The target was a YlxR family protein from Actinomycetes, or possibly one domain of it: MRTCVGCRHRTSNSELLRVVAESGPSGSVAVPDPGRRRRGRGAWVHPDPKCLRRAERRRAFPRALRVAGPVDTSVVQEHLSGRSSGQGAHVMTDAGSVPRQASEGKQVDPS

The starting binder was an antibody Fv: VH: QVQLVQSGAEVKKPGASVKVSCKASGYISSQSDFVWVRQAPGQGLEWMGDLSWFWGSAFYSENFKGRVTMTRDTSTSTVYMELSSLRSEDTAVYYCARPSTSYPGDVHWGQGTLVTVSS VL: DIQMTQSPSSLSASVGDRVTITCQASQDIDGYLSWYQQKPGKAPKLLIYYASTLADGVPSRFSGSGSGQDYTLTISSLQPEDFATYYCLQTDSDTSTFGQGTKLEIK

Computed backbone of the complex, before any changes:
């Protein structure tokens, strides 16, 4: 059980995106950890734009990740915006809109 | 240097709508929110809502939900607040504000837009 | 919406005085409270965020404290330029709420 830093509900870890802090050029960066393989303290958020907005709006990530100073969440924003088009691929690689839960292993975003 | 420049004062009749613009100069982080606050003459500050620059979606005060719409145009770096079904009680100075992109220690304010609602 | 109640509504004090202003939320807001200063005819200025963190460029005589539902802004040694109206703002819920304001007058 973990608490979403956006809506602050306790729920199963399987329903939440883990996010960790890493160093970047301008300070800390929040990095998505969907595989749960990254080391360090994690923060947990529903993989839902509304919950990310709540967390950003109140600046919940610095507190949850125990980092001093600002945390850049742009990588998490991009992760969630691509997530609505399917797994293992990015919207830029397919013709037209990608269905919710885009199917079939053909549409992998290359790099 | 970030500046927020709002549209000019407006005079409206009851029942009309008003759309106030707020143009940002300089860099706008994807983490930016744009907040709208109003202040009636001699009264306190009232939060109206805020808009996510990245998502384009807003949270609204319940006092205005249903009458207020906040939008943005990324190509012109402009956010908008539209208030419909105006009443005399809506006479106020309307401010837009932008908290710092990564840290709320620095908040930039627009100059304010006076909206007068009179018959 | 979360209700925010400020006390007092107005206050007179002398230069050098220690001044406190309180803000009470209708529910626990977990420290997501900011303090703003507004002078007549001007936009508000952020003083404190996260209940106790001083905003950039704000003099150290300003401080904030509190948790849960109860928060305090303190000016340790009042200066003439501190004449203003002070507002708290909660940002915990999907909607934010200002307190009604405290007008600080310098004797």
């Amino acid at each position: 059980m973990r608490t979403c830093v956006g809506c602050r509900h306790r729920t199963s870890n399987s329903e939440l995106l883990r996010v960790v802090a890493e160093s970047g050029p301008s300070g800390s960066v929040a990095v998505p950890d969907p595989g749960r393989r990254r080391r360090g303290r994690g923060a947990w958020v529903h993989p839902d734009p509304k919950c990310l907005r709540r967390a950003e709006r109140r600046r919940a990530f610095p507190r949850a990740l125990r980092v001093a100073g600002p945390v850049d969440t742009s990588v998490v924003q991009e992760h969630l915006s691509g997530r609505s088009s399917g797994q293992g691929a990015h919207v830029m690689t397919d013709a037209g809109s990608v269905p919710r839960q885009a199917s079939e292993g053909k549409q992998v975003d290359p790099s | 240097q970030v500046q927020l420049v709002q549209s000019g004062a407006e005079v409206k009749k009851p029942g009309a709508s008003v759309k106030v613009s707020c143009k940002a100069s300089g860099y706008i982080s994807s983490q930016s929110d744009f907040v709208w606050v109003r202040q009636a003459p001699g009264q306190g500050l009232e939060w109206m809502g805020d808009l996510s620059w990245f998502w384009g979606s807003a949270f609204y005060s319940e006092n205005f939900k249903g009458r207020v719409t906040m939008t943005r145009d990324t190509s012109t770096s402009t956010v908008y607040m539209e208030l419909s079904s105006l009443r005399s009680e809506d006479t106020a100075v309307y401010y837009c504000a932008r908290p710092s992109t990564s840290y709320p220690g620095d908040v930039h304010w627009g100059q304010g837009t006076l909206v007068t609602v009179s018959s | 919406d979360i209700q925010m109640t400020q006390s007092p509504s107005s206050l007179s004090a002398s230069v050098g005085d220690r001044v406190t202003i309180t803000c009470q939320a209708s529910q626990d807001i977990d420290g997501y409270l900011s303090w703003y200063q507004q002078k007549p005819g001007k936009a508000p200025k952020l003083l404190i965020y996260y209940a106790s963190t001083l905003a950039d460029g704000v003099p150290s005589r300003f401080s904030g404290s509190g948790s849960g539902q109860d928060y305090t802004l303190t000016i340790s040694s009042l200066q003439p330029e501190d004449f203003a109206t002070y507002y708290c703002l909660q940002t915990d819920s999907d909607t934010s709420t200002f307190g009604q304001g405290t007008k600080l007058e310098i004797k």

Binder residues carry the prefix H: or L: for the heavy or light chain, target residues carry none, and numbering is sequential along each chain. All structures and outcomes described here were computed rather than measured, and remain unverified.

The site was largely helical and rich in arginine. H:Asp50 formed salt bridges with Arg53 and Arg57, while light-chain aspartates paired with Arg8, Arg54, Arg58 and Arg63. In CDR-H2, H:Phe54 and H:Trp55 lay against the helix bearing Gln77 and Ser81, and CDR-H1 reached the loop at Asp72 and Thr73.

## Round 1: H:F54Q and L:Y50L

The H:F54Q and L:Y50L mutations seemed to hurt predicted binding severely, so the starting design remained the baseline. H:Phe54 had covered Gln77, Glu78 and Ser81, whereas L:Tyr50 had no steady partner. Exchanging a broad ring for a flexible amide plausibly undermined that packing, but the variant could not be placed reliably.

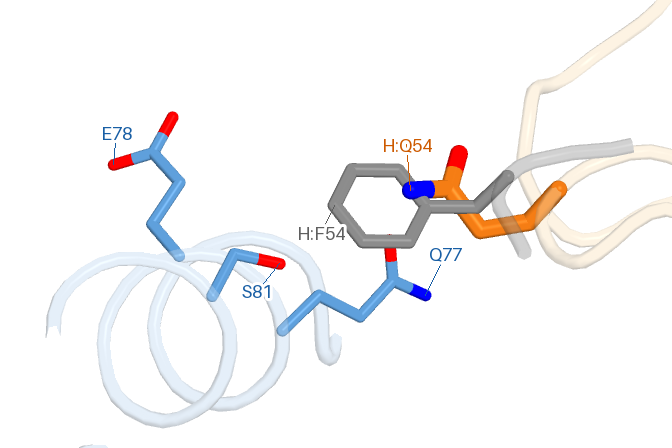
H:F54Q with Gln77, Glu78 and Ser81; close-ups show the old side chain in gray, the new in orange and target residues in blue. Throughout, dashed lines are the polar contacts of just the one model drawn; a bond that most other predictions lack is treated as absent in the text.

## Round 2: H:F54L and L:D92Y

With H:F54L and L:D92Y, the modelled complex weakened. Leucine reached only Gln77, and neighboring H:Trp55 lost Leu80 and Ser81. In CDR-L3, tyrosine rested against Arg8 but gave up the aspartate's salt bridges to Arg8 and Arg58. Lost packing and lost charge could each have contributed.

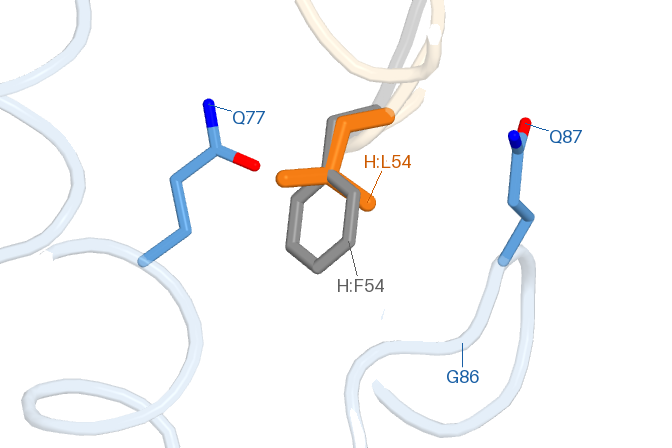
H:F54L with Gln77, the old binder laid onto the new pose.

## Round 3: H:G105E and L:Y32F

The variant carrying H:G105E and L:Y32F was predicted to be the stronger binder and became the baseline. L:Phe32 still lay against Arg58 without the hydroxyl, and H:Glu105 found no steady partner. As the pose moved, L:Asp30 gained a salt bridge to Arg58 and L:Tyr50 a hydrogen bond to Arg59, although L:Asp92 lost Arg8. Added negative charge may have suited this basic site, but neither mutation was isolated.

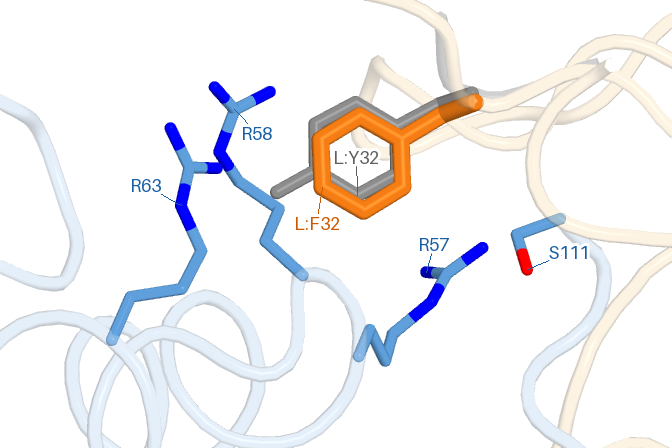
L:Y32F with Arg57, Arg58 and Arg63, the old binder laid onto the new pose.

## Round 4: H:F54L and L:D92S

Combining H:F54L with L:D92S appeared to do great harm to predicted binding. The pair removed both the ring over Gln77, Glu78 and Ser81 and a salt bridge to Arg58. No dependable pose emerged to show what the smaller replacements did instead.

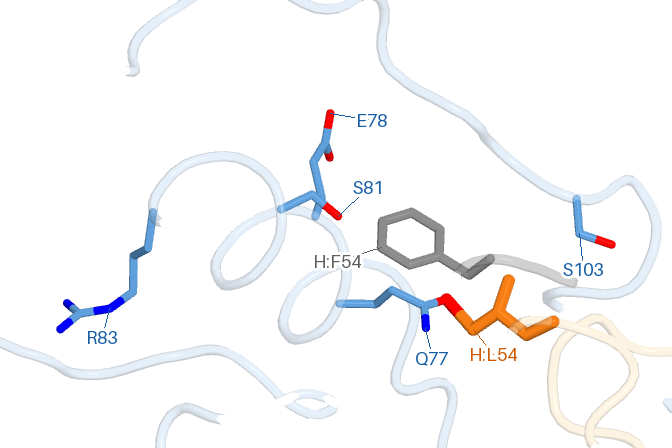
H:F54L with Gln77, Glu78 and Ser81.

## Round 5: H:Y27F, L:Y49I and L:T91R

After H:Y27F, L:Y49I and L:T91R, the computed complex was about as strong as before, and the baseline stood. Position H:27 lost its contact with Gln101, while framework position L:49 had none either way. L:Arg91 packed against Arg57, bringing two positive charges close. Elsewhere H:Asp33 gained a salt bridge to Arg57 as H:Asp50 lost one to Arg53, so gains and losses may have cancelled.

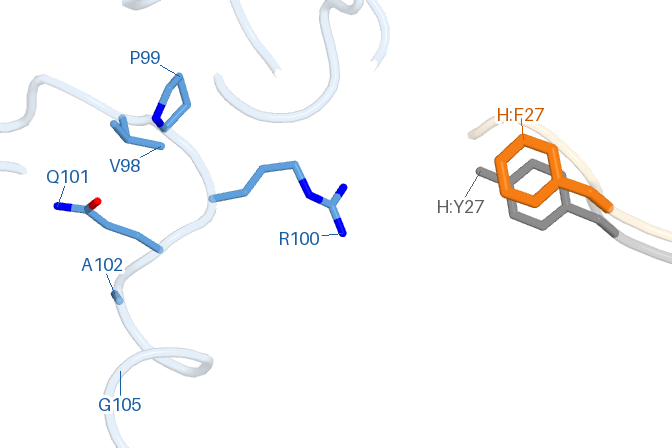
H:Y27F with Arg100, Gln101 and Ala102 of the target.

## Round 6: L:F32L

Built from the baseline, the L:F32L variant was the stronger predicted binder and was carried forward. Leucine preserved the CDR-L1 contact with Arg58, which evidently did not require a ring. L:Asp92 also recovered its salt bridge to Arg8, perhaps because the smaller side chain let the light chain settle differently.

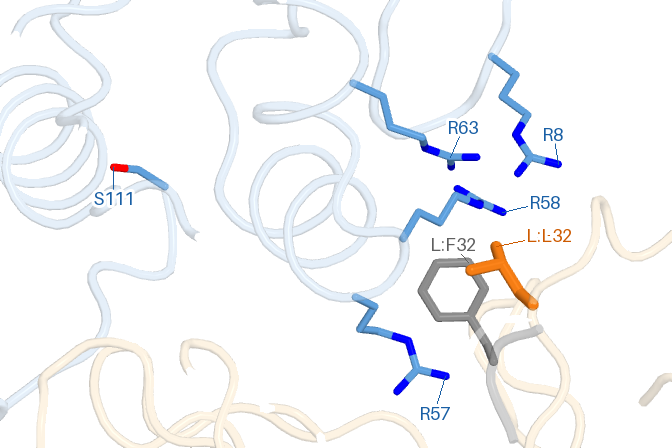
L:F32L with Arg8, Arg57, Arg58 and Arg63.

## Round 7: H:G56Y and H:A58S

The H:G56Y and H:A58S changes seemed to lower predicted affinity. The tyrosine added contact with Gln107, and the serine only grazed Arg53, as alanine had. These contacts did not explain the decline, though glycine may have allowed a CDR-H2 backbone shape less accessible to tyrosine.

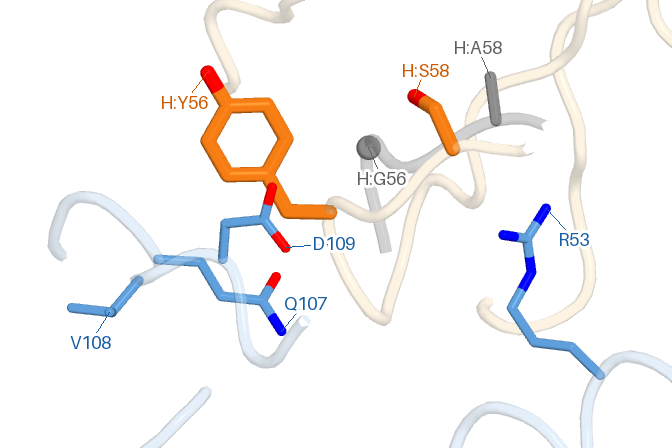
H:G56Y and H:A58S with Arg53 and Gln107.

## Round 8: L:D94E

Owing to L:D94E, the modelled complex weakened. Aspartate had formed a salt bridge from CDR-L3 to Arg54, but glutamate merely lay against that residue, and H:Phe59 lost its packing against Arg57. Since the charge was unchanged, the extra methylene probably carried the carboxylate out of position.

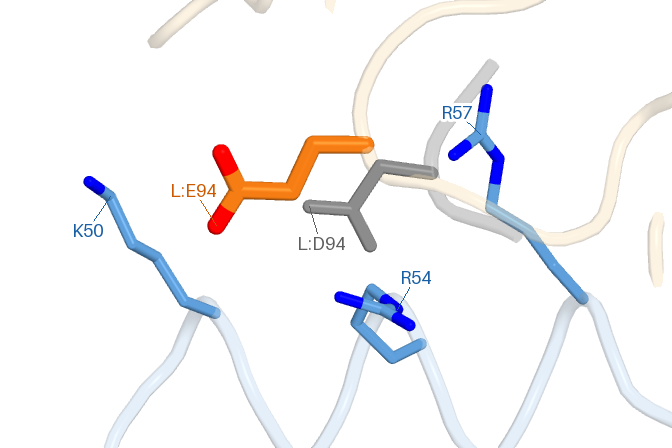
L:D94E with Lys50, Arg54 and Arg57.

## Round 9: H:S52D

The H:S52D variant was predicted to bind more weakly than the baseline. Serine had fitted against Arg53, whereas aspartate hardly met it despite its complementary charge. Arg53 also lost contacts with H:Asp33, H:Trp55 and the backbone of H:Ser57. A small neutral residue apparently left room for the arginine to engage several partners.

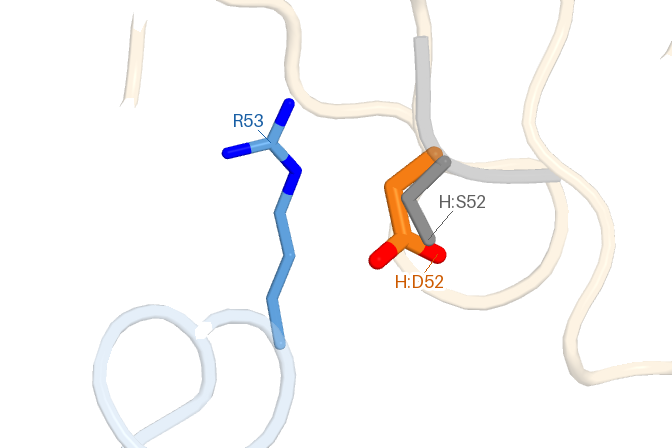
H:S52D with Arg53.

## Round 10: L:L32F and L:T91V

Together, L:L32F and L:T91V seemed to make little difference to predicted binding and were not adopted. Phenylalanine spread from Arg58 to Arg59 and Arg63, and valine met Arg57 more fully than threonine had. However, L:Asp92 lost its salt bridge to Arg8 and H:Trp55 lost Gln77, possibly offsetting the extra packing.

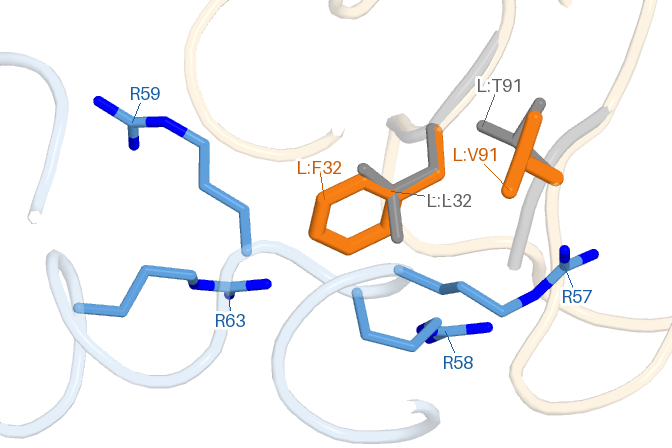
L:L32F and L:T91V with Arg57, Arg58, Arg59 and Arg63, the old binder laid onto the new pose.

## Round 11: H:S102A, L:I29D and L:T91V

With H:S102A, L:I29D and L:T91V, the computed complex strengthened, and all three entered the baseline. Direct contacts changed little: H:Ala102 brushed Pro70, L:Val91 brushed Arg57, and L:Asp29 had no steady partner. CDR-L3 rearranged its contacts, however. The backbones of L:Asp92 and L:Thr95 replaced that of L:Asp94 in bonding to Arg57, and L:Ser93 met Arg54, although L:Asp92 lost Arg8. This reseating, or the added negative charge, may have supplied the gain.

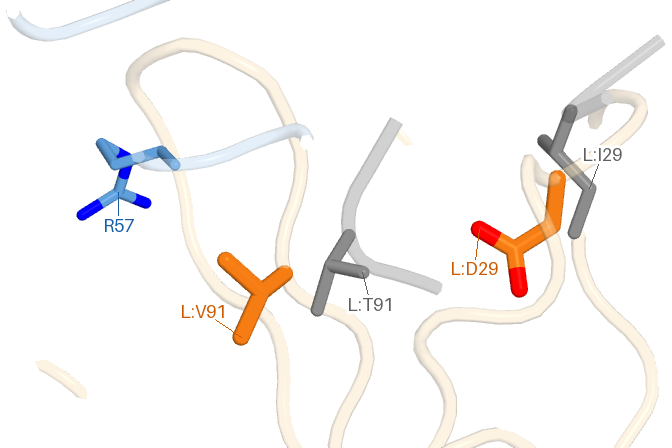
L:T91V and L:I29D with Arg57.

## Round 12: H:F54T, H:S57W and H:A58Y

The variant bearing H:F54T, H:S57W and H:A58Y was a far weaker predicted binder than the baseline. Threonine lost the ring's contacts with Gln77 and Ser81. H:Trp57 reached Lys50 but gave up the backbone hydrogen bond to Arg53, and neither H:Tyr58 nor H:Trp55 held that arginine. CDR-H2 thus appeared to loosen its grip on two helices at once.

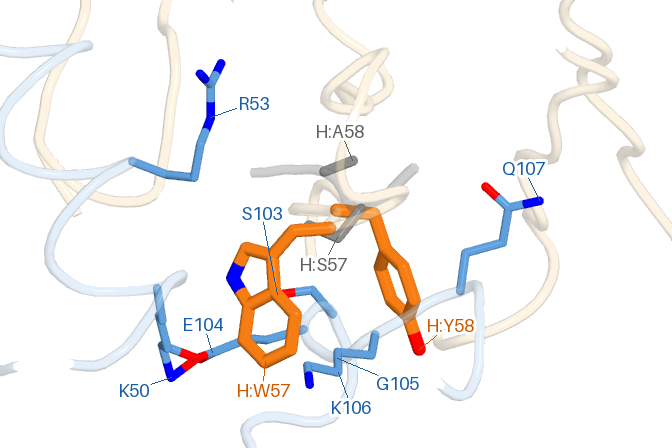
H:S57W and H:A58Y with Lys50 and Arg53.

## Round 13: H:D50S, H:S57L and L:Y50F

The H:D50S, H:S57L and L:Y50F mutations seemed to hurt modelled binding. H:Ser50 hydrogen-bonded to Arg53 and Arg57 but could not keep the salt bridge to Arg57, which paired with H:Asp33 instead. H:Leu57 added contact with Lys50 while H:Trp55 lost Arg53, and L:Phe50 lacked the hydroxyl that had bonded to Arg59. Any of these losses could have mattered.

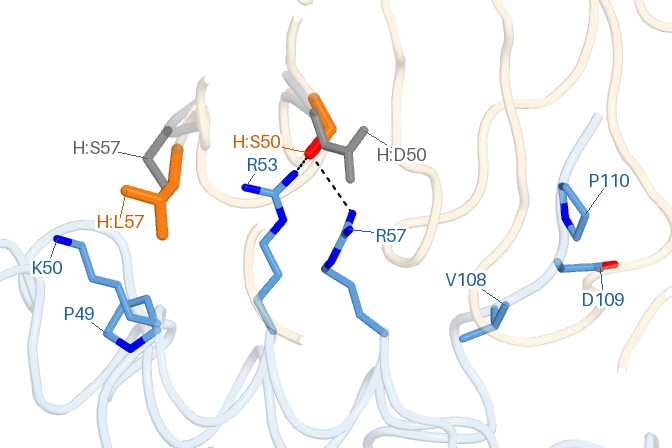
H:D50S and H:S57L with Lys50, Arg53 and Arg57.

## Round 14: H:Q31N and L:L32F

Following H:Q31N and L:L32F, the predicted complex strengthened, giving a new baseline. The shorter CDR-H1 amide kept both hydrogen bonds to Thr73 and added one to Asp72, while L:Phe32 covered Arg59 as well as Arg58. L:Asp29 took over the Arg8 salt bridge from L:Asp30, although L:Asp92 lost its bridge to Arg58 and L:Tyr50 its hydrogen bond to Arg59. Because leucine had outperformed phenylalanine in round 6, asparagine was a plausible source of the gain, but it was not tested alone.

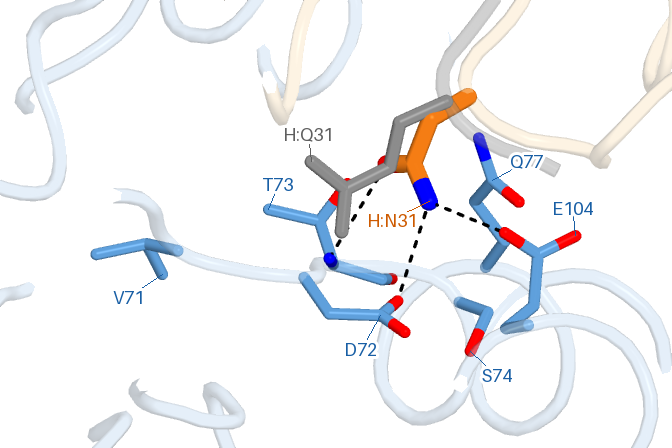
H:Q31N with Asp72, Thr73 and Ser74.

## Round 15: L:Y50F

The L:Y50F variant was predicted to be neither clearly stronger nor weaker, and tyrosine was retained. Either ring in CDR-L2 lay against Arg59. The hydroxyl no longer bonded to that arginine in this baseline, which probably made it dispensable.

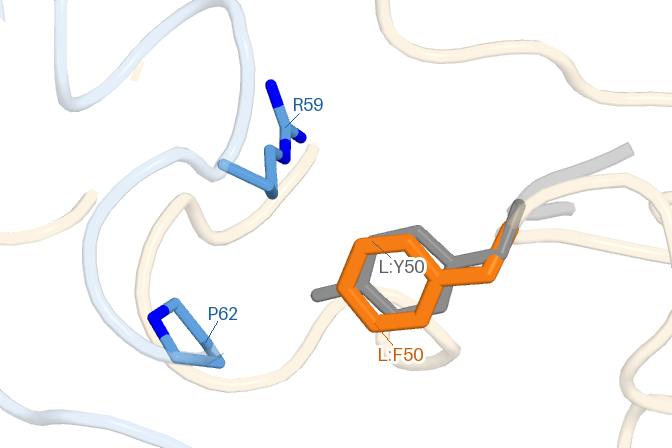
L:Y50F with Arg59 and Pro62.

## Round 16: H:A102S, H:Y103R and L:D92S

The H:A102S, H:Y103R and L:D92S changes seemed to reduce predicted affinity sharply. In CDR-H3, H:Tyr103 had rested on Pro70, but arginine found no steady contact, and H:Ser102 only skimmed the proline. H:Thr101 lost Glu56, and H:Asn31 lost its bond to the Thr73 backbone. L:Ser92 kept the backbone bond to Arg57, yet removing an acid while adding a base probably suited this positive surface poorly.

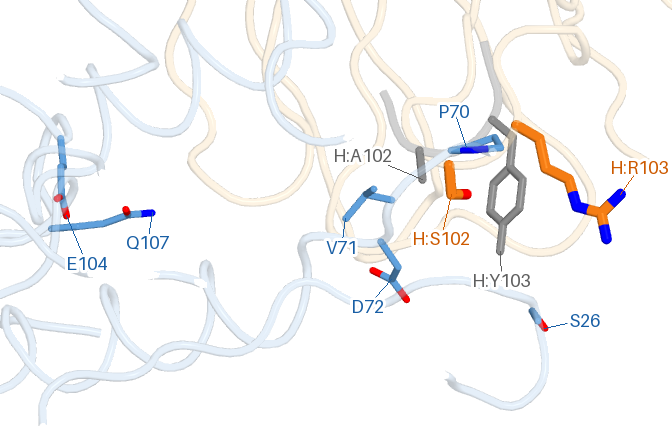
H:Y103R and H:A102S with Pro70, Val71 and Asp72.

## Round 17: H:Y27H and L:S93W

With H:Y27H and L:S93W, the modelled complex weakened. Position H:27 had no steady contact before or after. Tryptophan spread over Arg8, Arg54, Arg58 and Ala60, but sacrificed the serine's hydrogen bond to Arg58. Across the interface, H:Asn31 lost its bonds to Asp72 and Thr73, suggesting that the new packing came at the expense of the overall fit.

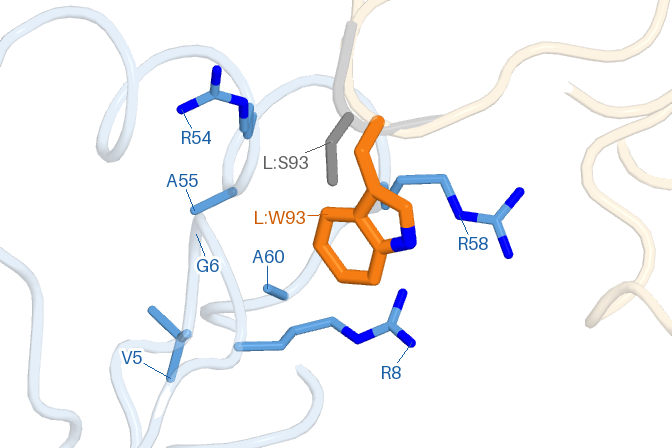
L:S93W with Arg8, Arg54, Arg58 and Ala60.

## Round 18: H:D50W, L:D92Y and L:S93E

The variant combining H:D50W, L:D92Y and L:S93E was expected to bind far more weakly than the baseline. Tryptophan removed the carboxylate that had paired with Arg53 and Arg57, while larger residues replaced two CDR-L3 partners of Arg57. Crowding and lost salt bridges were plausible causes, though no reliable pose was available to confirm them.

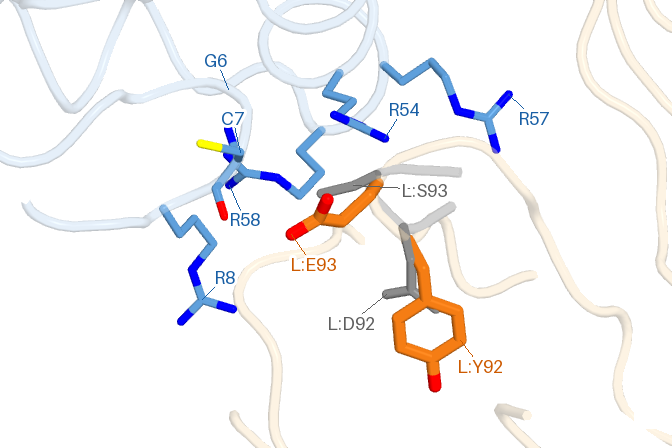
L:S93E and L:D92Y with Arg8, Arg54, Arg57 and Arg58, the variant laid onto the baseline's pose.

## The resulting design

The best design was the one from round 14: VH: QVQLVQSGAEVKKPGASVKVSCKASGYISSNSDFVWVRQAPGQGLEWMGDLSWFWGSAFYSENFKGRVTMTRDTSTSTVYMELSSLRSEDTAVYYCARPSTAYPEDVHWGQGTLVTVSS VL: DIQMTQSPSSLSASVGDRVTITCQASQDDDGFLSWYQQKPGKAPKLLIYYASTLADGVPSRFSGSGSGQDYTLTISSLQPEDFATYYCLQVDSDTSTFGQGTKLEIK

It differed from the start by H:Q31N, H:S102A, H:G105E, L:I29D, L:Y32F and L:T91V. Its predicted binding was far better, and its interface was modelled with confidence.

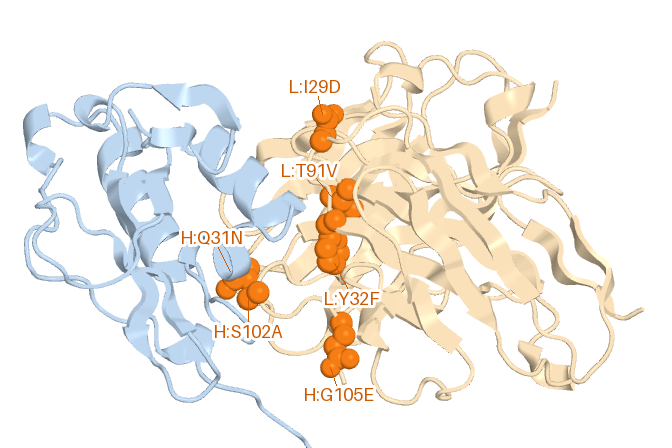
The final complex, with the target pale blue, the binder pale orange and side chains that differ from the start as orange spheres.

The predictions favored a binder that met the target's arginines with well-placed aspartates: H:Asp50 for Arg53 and Arg57, L:Asp94 for Arg54, L:Asp29 for Arg8, and L:Asp30 for Arg58 and Arg63. Aromatic residues supplied the packing, with H:Phe54 and H:Trp55 on the Gln77 helix, H:Phe59 on the Arg53 helix and H:Tyr103 on Pro70. Small polar residues completed the fit, namely H:Asn31 at Asp72 and Thr73, H:Ser52 and H:Ser57 at Arg53, and L:Ser93 in a loop whose backbone held Arg57. There was latitude for leucine or phenylalanine at L:32, and for tyrosine or phenylalanine at L:50.

The predictions disfavored every variant that replaced H:Phe54 or L:Asp92, or added bulk at H:56, H:57 or L:93, although these changes always came with others. Single mutations gave the clearest warnings, against lengthening the acid at L:94 or introducing one at H:52. Even on so basic a surface, the favored side chains were those that matched the arginines in geometry as well as charge.